User: A phenylalanine on a strand of the target sits in the middle of this binding site. The target is a BON domain-containing protein from Betaproteobacteria, possibly just one domain of it: MKMQLHALPFDSQIRVLKAVDDQIITAKIQTALVQHESMQHAFIHVQTFAGGVELTGWVSKAAQKQLAVALAADIQGVSYVVNNLSVRG

The starting design is an 88-residue minibinder: PSAEERLARAKELFLEIVEEQMEDGEEFNALMAAYERTGSTDILNDIIEYLSDLLEKEGISYADRQILLNHFHDNISAYVAVWKEAQQ

The two are predicted to dock like this:
């Protein structure tokens, strides 16, 4: 048998797929936050790990804080959201 | 220009702005010094808000600002290292 079998990618593909899934979730959340008409004058950093999402940074209005959580929570694959946004302004 | 072309130009402008601020940006340098001393997330957010205002004044879109500011946030240790070299 050729060396190709020893490079069995199952565990590696699972690890890579999990990382890609987190990146896809992050990108979808970032897109939703950027596209929503009520999200202006803010900075929201998004971290995703295994379906858990943390939001850090700042918003200018308290209502934006809740909206950011709702938008993140609606993305497929998100299990929970930790909201560490501060209100500035 | 395409969204990709606008972002590429925005990235170049951002780096020019940061370099100019490191050279003679009084408020930027005070904030960076405070962050280097403390590691305070509140001070990092002050720096990002300062940069956000500069980028907005340059006409950079909200979407592009989010990309640039997340990049700065994610690479703050590298920016601090470059900043320390610039202060010598």
């Amino acid at each position: 048998m050729k060396m190709q079998l020893h490079a069995l990618p199952f565990d590696s593909q699972i690890r890579v797929l999990k990382a890609v899934d987190d990146q896809i979730i992050t990108a979808k959340i970032q897109t939703a936050l950027v596209q929503h008409e009520s999200m202006q004058h803010a900075f929201i950093h998004v971290q995703t790990f295994a379906g858990g999402v943390e939001l850090t940074g700042w918003v200018s209005k308290a209502a934006q804080k809740q909206l950011a959580v709702a938008l993140a929570a609606d993305i497929q694959g998100v299990s929970y959201v930790v909201n560490n946004l501060s209100v500035r302004g | 220009p395409s969204a990709e072309e606008r972002l590429a130009r925005a990235k170049e402008l951002f780096l020019e702005i940061v370099e100019e601020q490191m050279e003679d940006g009084e408020e930027f340098n005070a904030l960076m010094a405070a962050y280097e001393r403390t590691g305070s997330t509140d001070i990092l957010n002050d720096i990002i808000e300062y940069l956000s205002d500069l980028l907005e004044k340059e006409g950079i879109s909200y979407a592009d600002r989010q990309i640039l500011l997340n990049h700065f946030h994610d690479n703050i240790s590298a920016y601090v290292a470059v900043w320390k070299e610039a202060q010598q």

How do they meet?

Model: The binder's third and fourth helices surround that residue, the target's Phe43, and reach the target's Val34, His45, Trp58, Arg88 and the loop from Met39 to Ala42. All structures and binding outcomes here are computed, and none has been measured. Each mutant is compared with the baseline, the best design so far.

User: The binder's Ala63 only grazes the target's Val34. True or false: with Ala63 to Glu, predicted binding falls below the baseline's.

Model: True, it is predicted to bind less well, and no reliable pose emerges. A longer, charged side chain may be unwelcome beside a hydrophobic valine.

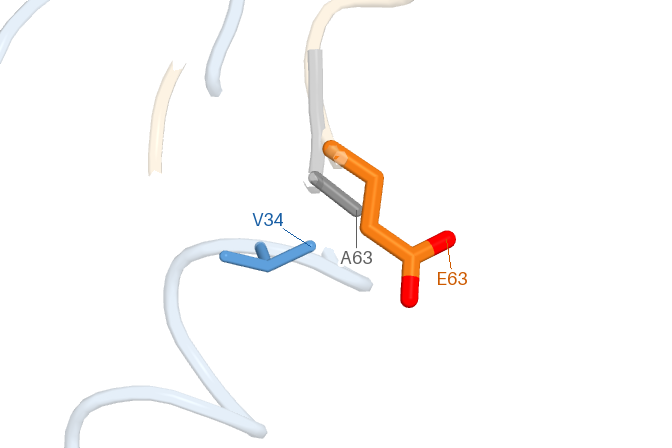
Ala63 to Glu near the target's Val34, with the old side chain gray, the new one orange and target residues blue. Each close-up shows one of several predicted models, with close polar atoms joined by dashes; the text counts only contacts that most of the models share.

User: Ser52 rests on the target's Trp58, and Leu69 on its Phe43. Does Ser52 to Asp with Leu69 to Ile leave the target more firmly bound?

Model: No, far less firmly in the prediction, with no dependable pose. Charge against an aromatic ring or altered branching beside Phe43 could be responsible, but the swaps can't be separated.

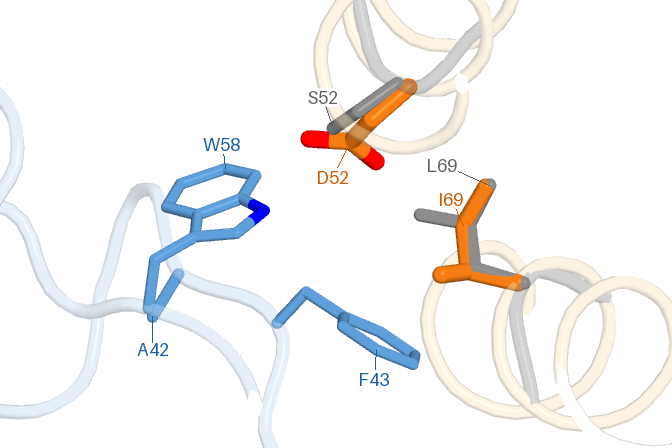
Leu69 to Ile and Ser52 to Asp, laid onto the earlier pose, with the target's Ala42, Phe43 and Trp58.

User: Ile48 and Asn70 both touch the target's Phe43. Would Ile48 to Glu with Asn70 to Gln help or hurt?

Model: Hurt, badly, by the prediction, and the binder can't be placed with confidence. Burying a carboxylate against Phe43 would plausibly be costly, though either swap may contribute.

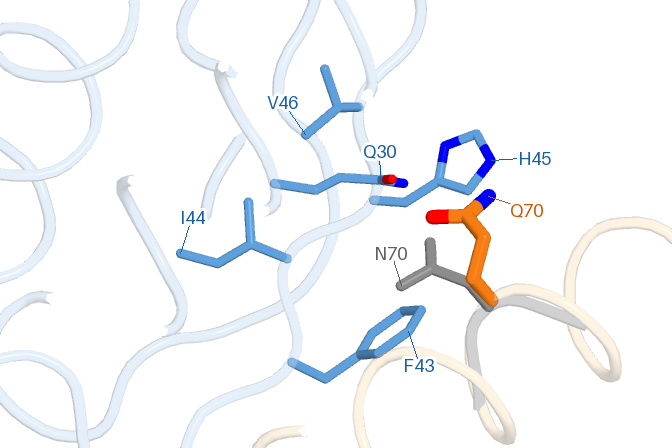
Asn70 to Gln, laid onto the earlier pose, with the target's Gln30 and Phe43 through Val46.

User: Were the binder to carry only Asn70 to Leu at that Phe43 contact, how would it fare?

Model: Likely far worse than the baseline, again without a trustworthy pose. Touching an aromatic ring doesn't guarantee that a position wants a hydrophobic residue. Asparagine's compact, polar amide may suit the edge of the target's strand.

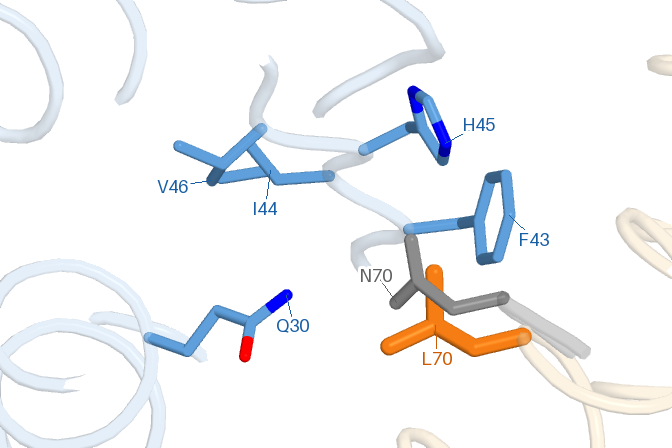
Asn70 to Leu, with the target's Gln30 and Phe43 through Val46.

User: Asp46 forms a salt bridge with the target's Arg88. True or false: Asp46 to Trp weakens predicted binding.

Model: True, and by a large margin, leaving the pose uncertain. The swap removes a negative partner for the arginine and adds considerable bulk, either of which could explain it.

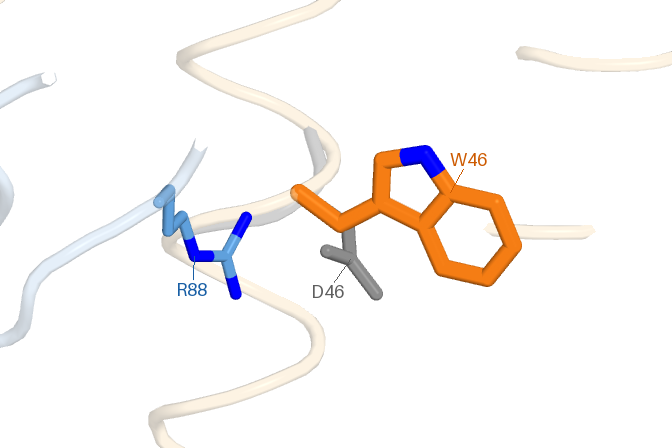
Asp46 to Trp, laid onto the earlier pose, with the target's Arg88.

User: His73 touches the target's Phe43 and His45 and hydrogen-bonds to the latter. I'm curious whether His73 to Trp gives a firmer hold.

Model: Yes, a firmer one is predicted, and this mutant becomes the baseline. Trp73 lacks the hydrogen bond in this model, but keeps both packing partners and reaches the target's Thr56. The binder's Asn45 also settles against the target's Gly57. The larger ring probably covers more of the sheet.

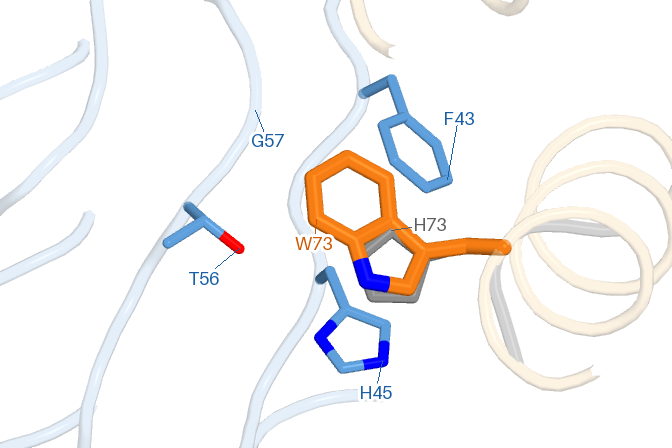
His73 to Trp, with the old binder laid onto the new pose and the target's Phe43, His45, Thr56 and Gly57.

User: Gln66 lies against the target's Val34 and hydrogen-bonds to the backbone of its Ala42. Would Gln66 to Ile help or hurt?

Model: It is predicted to hurt. Ile66 touches the target's Val34 and Phe43 but cannot make that hydrogen bond. Although the binder's Tyr62 picks up a bond to the Ala42 backbone, glutamine's mix of packing and bonding seems to fit better.

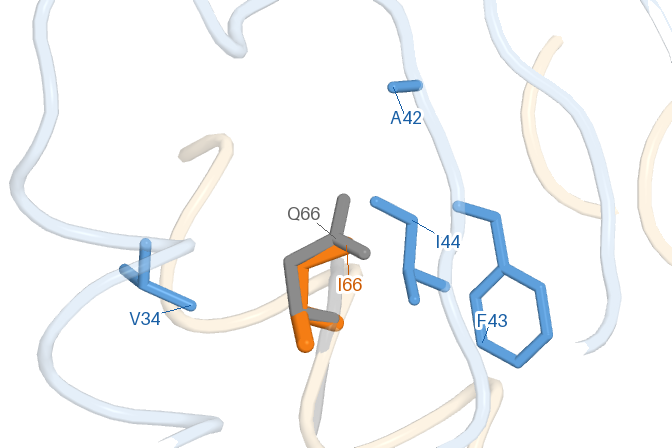
Gln66 to Ile, with the target's Val34, Ala42, Phe43 and Ile44.

User: Leu68 contacts the target's Phe10, outside the main site. How would a binder with Leu68 to Ser fare?

Model: Likely worse than the baseline. Ser68 hardly reaches Phe10. The loss may reflect that hydrophobic contact, or weaker support for the binder's own helix.

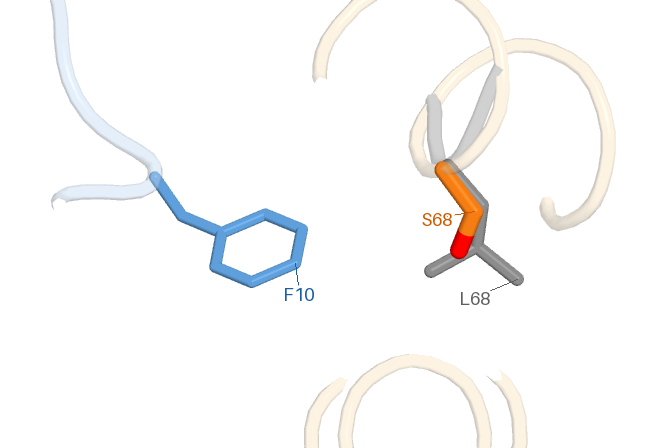
Leu68 to Ser, with the target's Phe10.

User: Back to Ile48, which leans on the target's Phe43. True or false: Ile48 to Val lowers predicted affinity.

Model: True, it is expected to bind less well. Val48 still meets Phe43, and the binder's Gln66 now does too, but the binder's Asn45 loses contact with the target's Trp58 and Arg88. Being one carbon shorter, valine may fill the space less snugly.

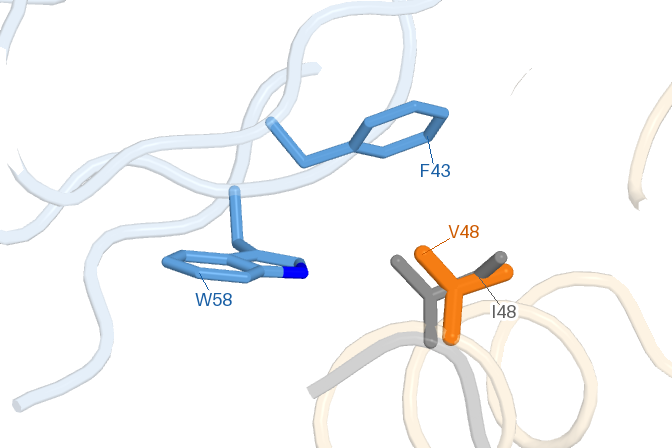
Ile48 to Val, with the target's Phe43 and Trp58.

User: Leu69 sits on the target's Phe43, while Glu85 has no consistent target contact. Does Leu69 to Val with Glu85 to Ser tighten the hold?

Model: No, the predicted hold is far weaker. Val69 stays on Phe43, Ser85 brushes the target's Gln4, and the binder's Ala86 meets the target's Met1. Both mutants with a beta-branched residue at 69 do badly, suggesting that leucine's shape matters, but each carries a second swap.

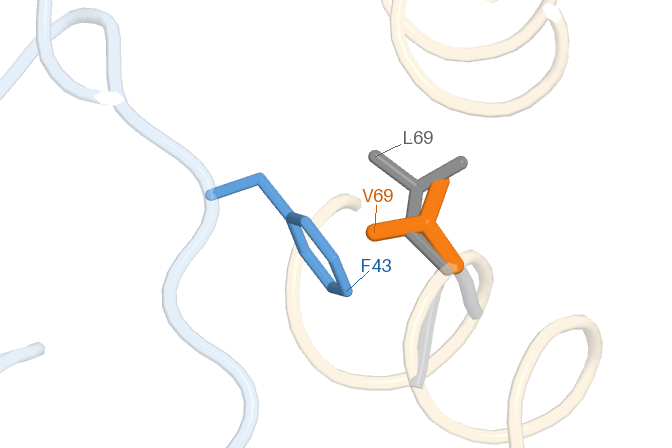
Leu69 to Val, with the target's Phe43.

User: Glu49 lies along the target's Trp58 and forms a salt bridge with its Arg88. Would Glu49 to Asp help or hurt?

Model: Hurt, according to the prediction. Asp49 keeps both interactions, so the contacts don't explain it. Glutamate's extra length may simply allow better geometry.

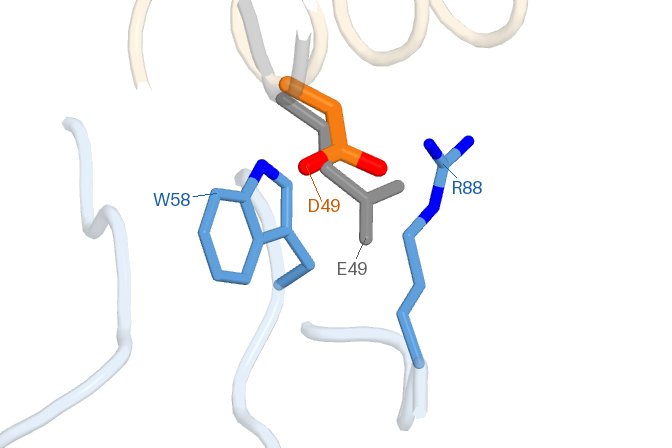
Glu49 to Asp, with the target's Trp58 and Arg88.

User: Ser52 touches the target's Trp58. Were the binder to carry Ser52 to Met, how would it compare?

Model: Likely better, and this becomes the baseline, keeping Trp73. Met52 spans the target's Trp58 and Phe43, although the binder's Asn45 loses a backbone hydrogen bond with the target's Arg88. A long, flexible, nonpolar chain plausibly fills space between the rings that serine leaves open.

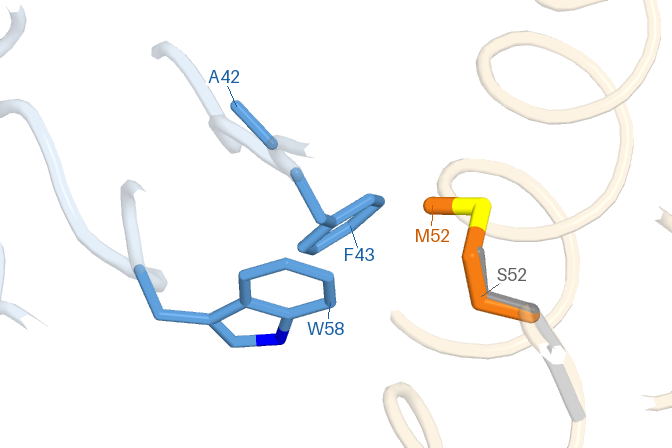
Ser52 to Met, with the target's Ala42, Phe43 and Trp58.

User: Tyr62 now lies against the target's Met39 and Gln40 and hydrogen-bonds to the Met39 backbone. The binder's Phe14 makes no lasting target contact. True or false: Phe14 to Met with Tyr62 to Gln weakens predicted binding.

Model: True, greatly. Gln62 only skims the target's loop, and Met14 stays out of the interface. Losing the ring may loosen the grip on the loop, while the other swap could disturb the binder's fold.

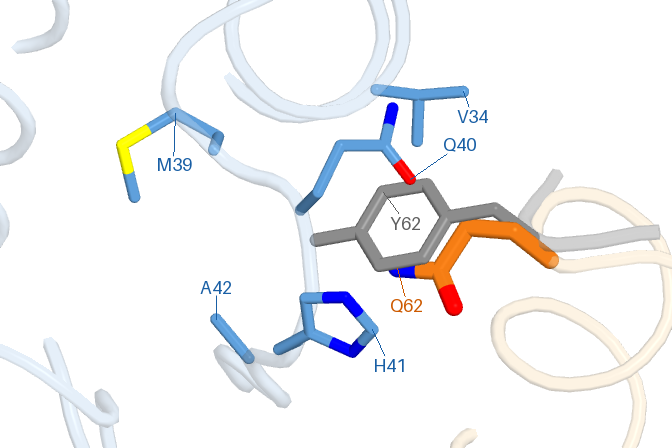
Tyr62 to Gln, with the target's Val34 and Met39 through Ala42.

User: Gln66 touches the target's Val34 and Phe43 and bonds to its Ala42 backbone, while Lys11 has no regular target partner. Does Lys11 to Glu with Gln66 to Arg bind more firmly?

Model: No, it is modelled as binding far less firmly. Glu11 makes no steady contact either. Arg66 keeps Val34, loses Phe43 and bonds to the target's Ile44 backbone instead. Arginine may be too long here, though the charge reversal at 11 could share the blame.

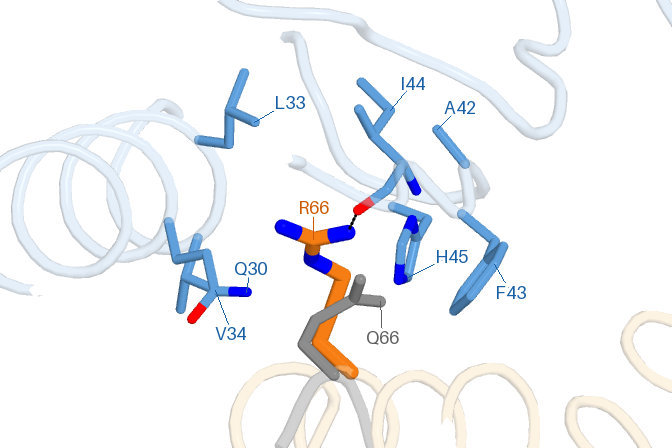
Gln66 to Arg, with the target's Gln30, Leu33, Val34 and Ala42 through His45.

User: Would Tyr62 to Gln alone, replacing the ring on the target's Met39 and Gln40, help or hurt?

Model: It is expected to hurt. Gln62 keeps the backbone hydrogen bond and the Gln40 contact but stops packing against Met39. New contacts from the binder's Met22, Asn45 and Glu56 to the target's Leu5, Gly57 and His41, respectively, don't compensate. The ring itself seems to matter, and the steeper drop earlier suggests that Phe14 to Met added harm.

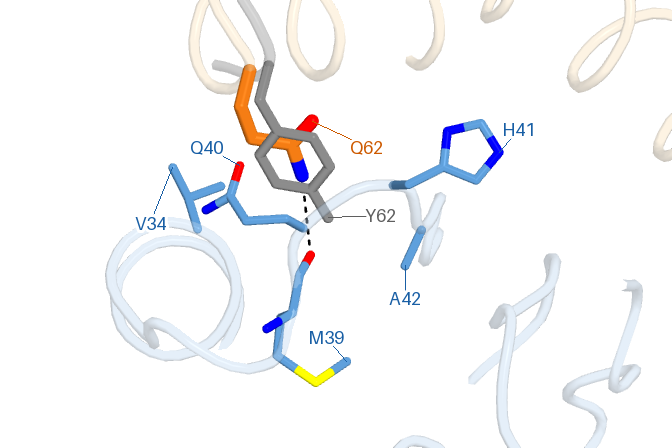
Tyr62 to Gln alone, with the target's Val34 and Met39 through Ala42.

User: Asp42 has a backbone hydrogen bond with the target's Arg88, and Asn45 rests on its Gly57 and Trp58. How would Asp42 to Glu with Asn45 to Leu fare?

Model: Likely far better, and both swaps join the baseline. Glu42 forms a salt bridge with Arg88, while Leu45 keeps the old contacts and adds the target's Phe43. Longer reach toward the arginine and more nonpolar surface on the rings are both plausible gains, but neither is tested alone.

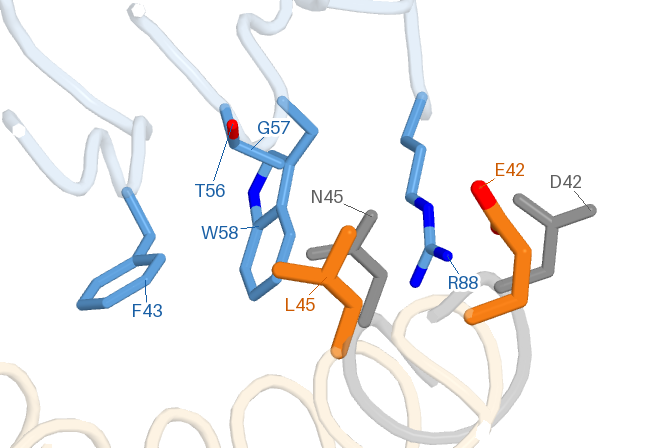
Asn45 to Leu and Asp42 to Glu, with the target's Phe43, Thr56, Gly57, Trp58 and Arg88.

User: Tyr62 still holds the target's Met39 and Gln40. True or false: Tyr62 to Ser reduces predicted affinity.

Model: True, sharply. Ser62 hydrogen-bonds to Gln40 but gives up the packing and the bond to the Met39 backbone. A hydroxyl apparently can't stand in for the ring that carries it.

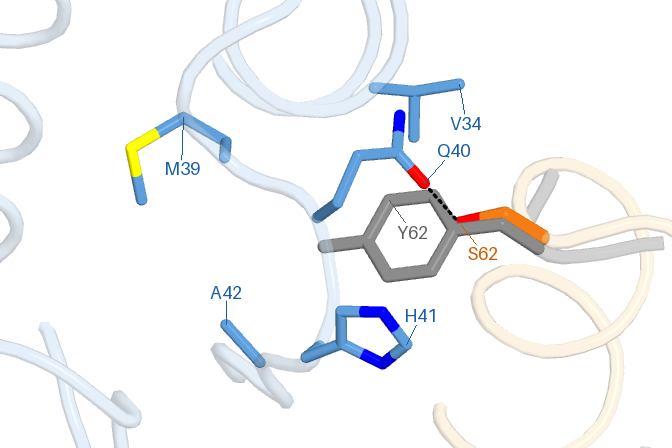
Tyr62 to Ser, with the target's Val34 and Met39 through Ala42.

User: Asp74 hydrogen-bonds to the target's His45. Does Asp74 to Asn, together with Tyr62 to Ala at that same loop, give a firmer hold?

Model: No, a far weaker one is predicted, and the pose shifts. Asn74 keeps its bond, while Ala62 touches only the target's Gln40. The binder's Ala63 meets the target's Val34, and its Gln66 and Asn70 bond to the target's Ile44 backbone. Losing tyrosine is the likelier cause, given the other swaps there, but the lost charge may count too.

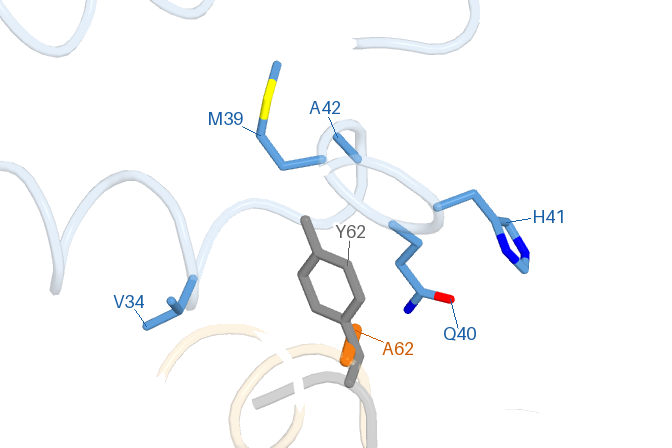
Tyr62 to Ala, with the target's Val34 and Met39 through Ala42.

User: Which design comes out best overall?

Model: The one carrying Asp42 to Glu, Asn45 to Leu, Ser52 to Met and His73 to Trp. It is predicted to bind far better than the start, with a confidently modelled interface: PSAEERLARAKELFLEIVEEQMEDGEEFNALMAAYERTGSTEILLDIIEYLMDLLEKEGISYADRQILLNHFWDNISAYVAVWKEAQQ

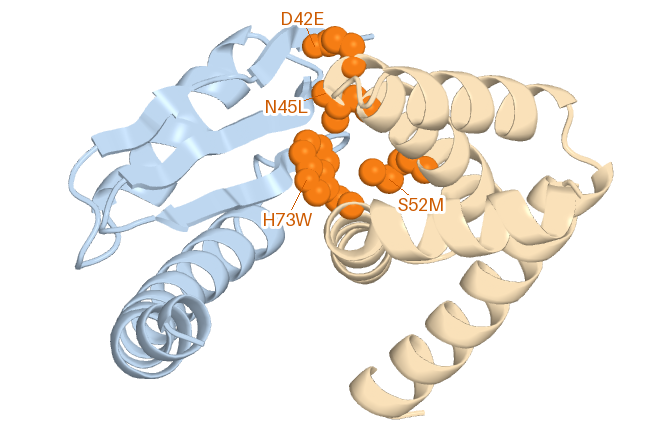
The final complex, with the target pale blue, the binder pale orange and the side chains that differ from the start as orange spheres.

User: What does this target want from a binder?

Model: The predictions favor generous nonpolar cover for the target's Phe43 and Trp58, supplied by the binder's Leu45, Ile48, Met52 and Leu69. They also favor a large aromatic, Trp73, over the target's Phe43, His45 and Thr56. In the final model it hydrogen-bonds to His45, as does the binder's Asp74.

Around that core, they favor acidic side chains facing the target's Arg88, namely Glu42, Asp46 and Glu49. The binder's Tyr62 suits the target's loop, Gln66 suits its Ala42 backbone, and Asn70 is best left in place.

They disfavor shortening the binder's Ile48, Glu49 or Leu68, removing the ring at 62, and putting glutamate at 63 or tryptophan at 46. Less certainly, they argue against charge at 48, 52 or 66 and beta-branching at 69. Extra hydrophobicity appears to pay where it extends packing over the sheet, but not where it replaces the polar side chains at 46, 66 or 70.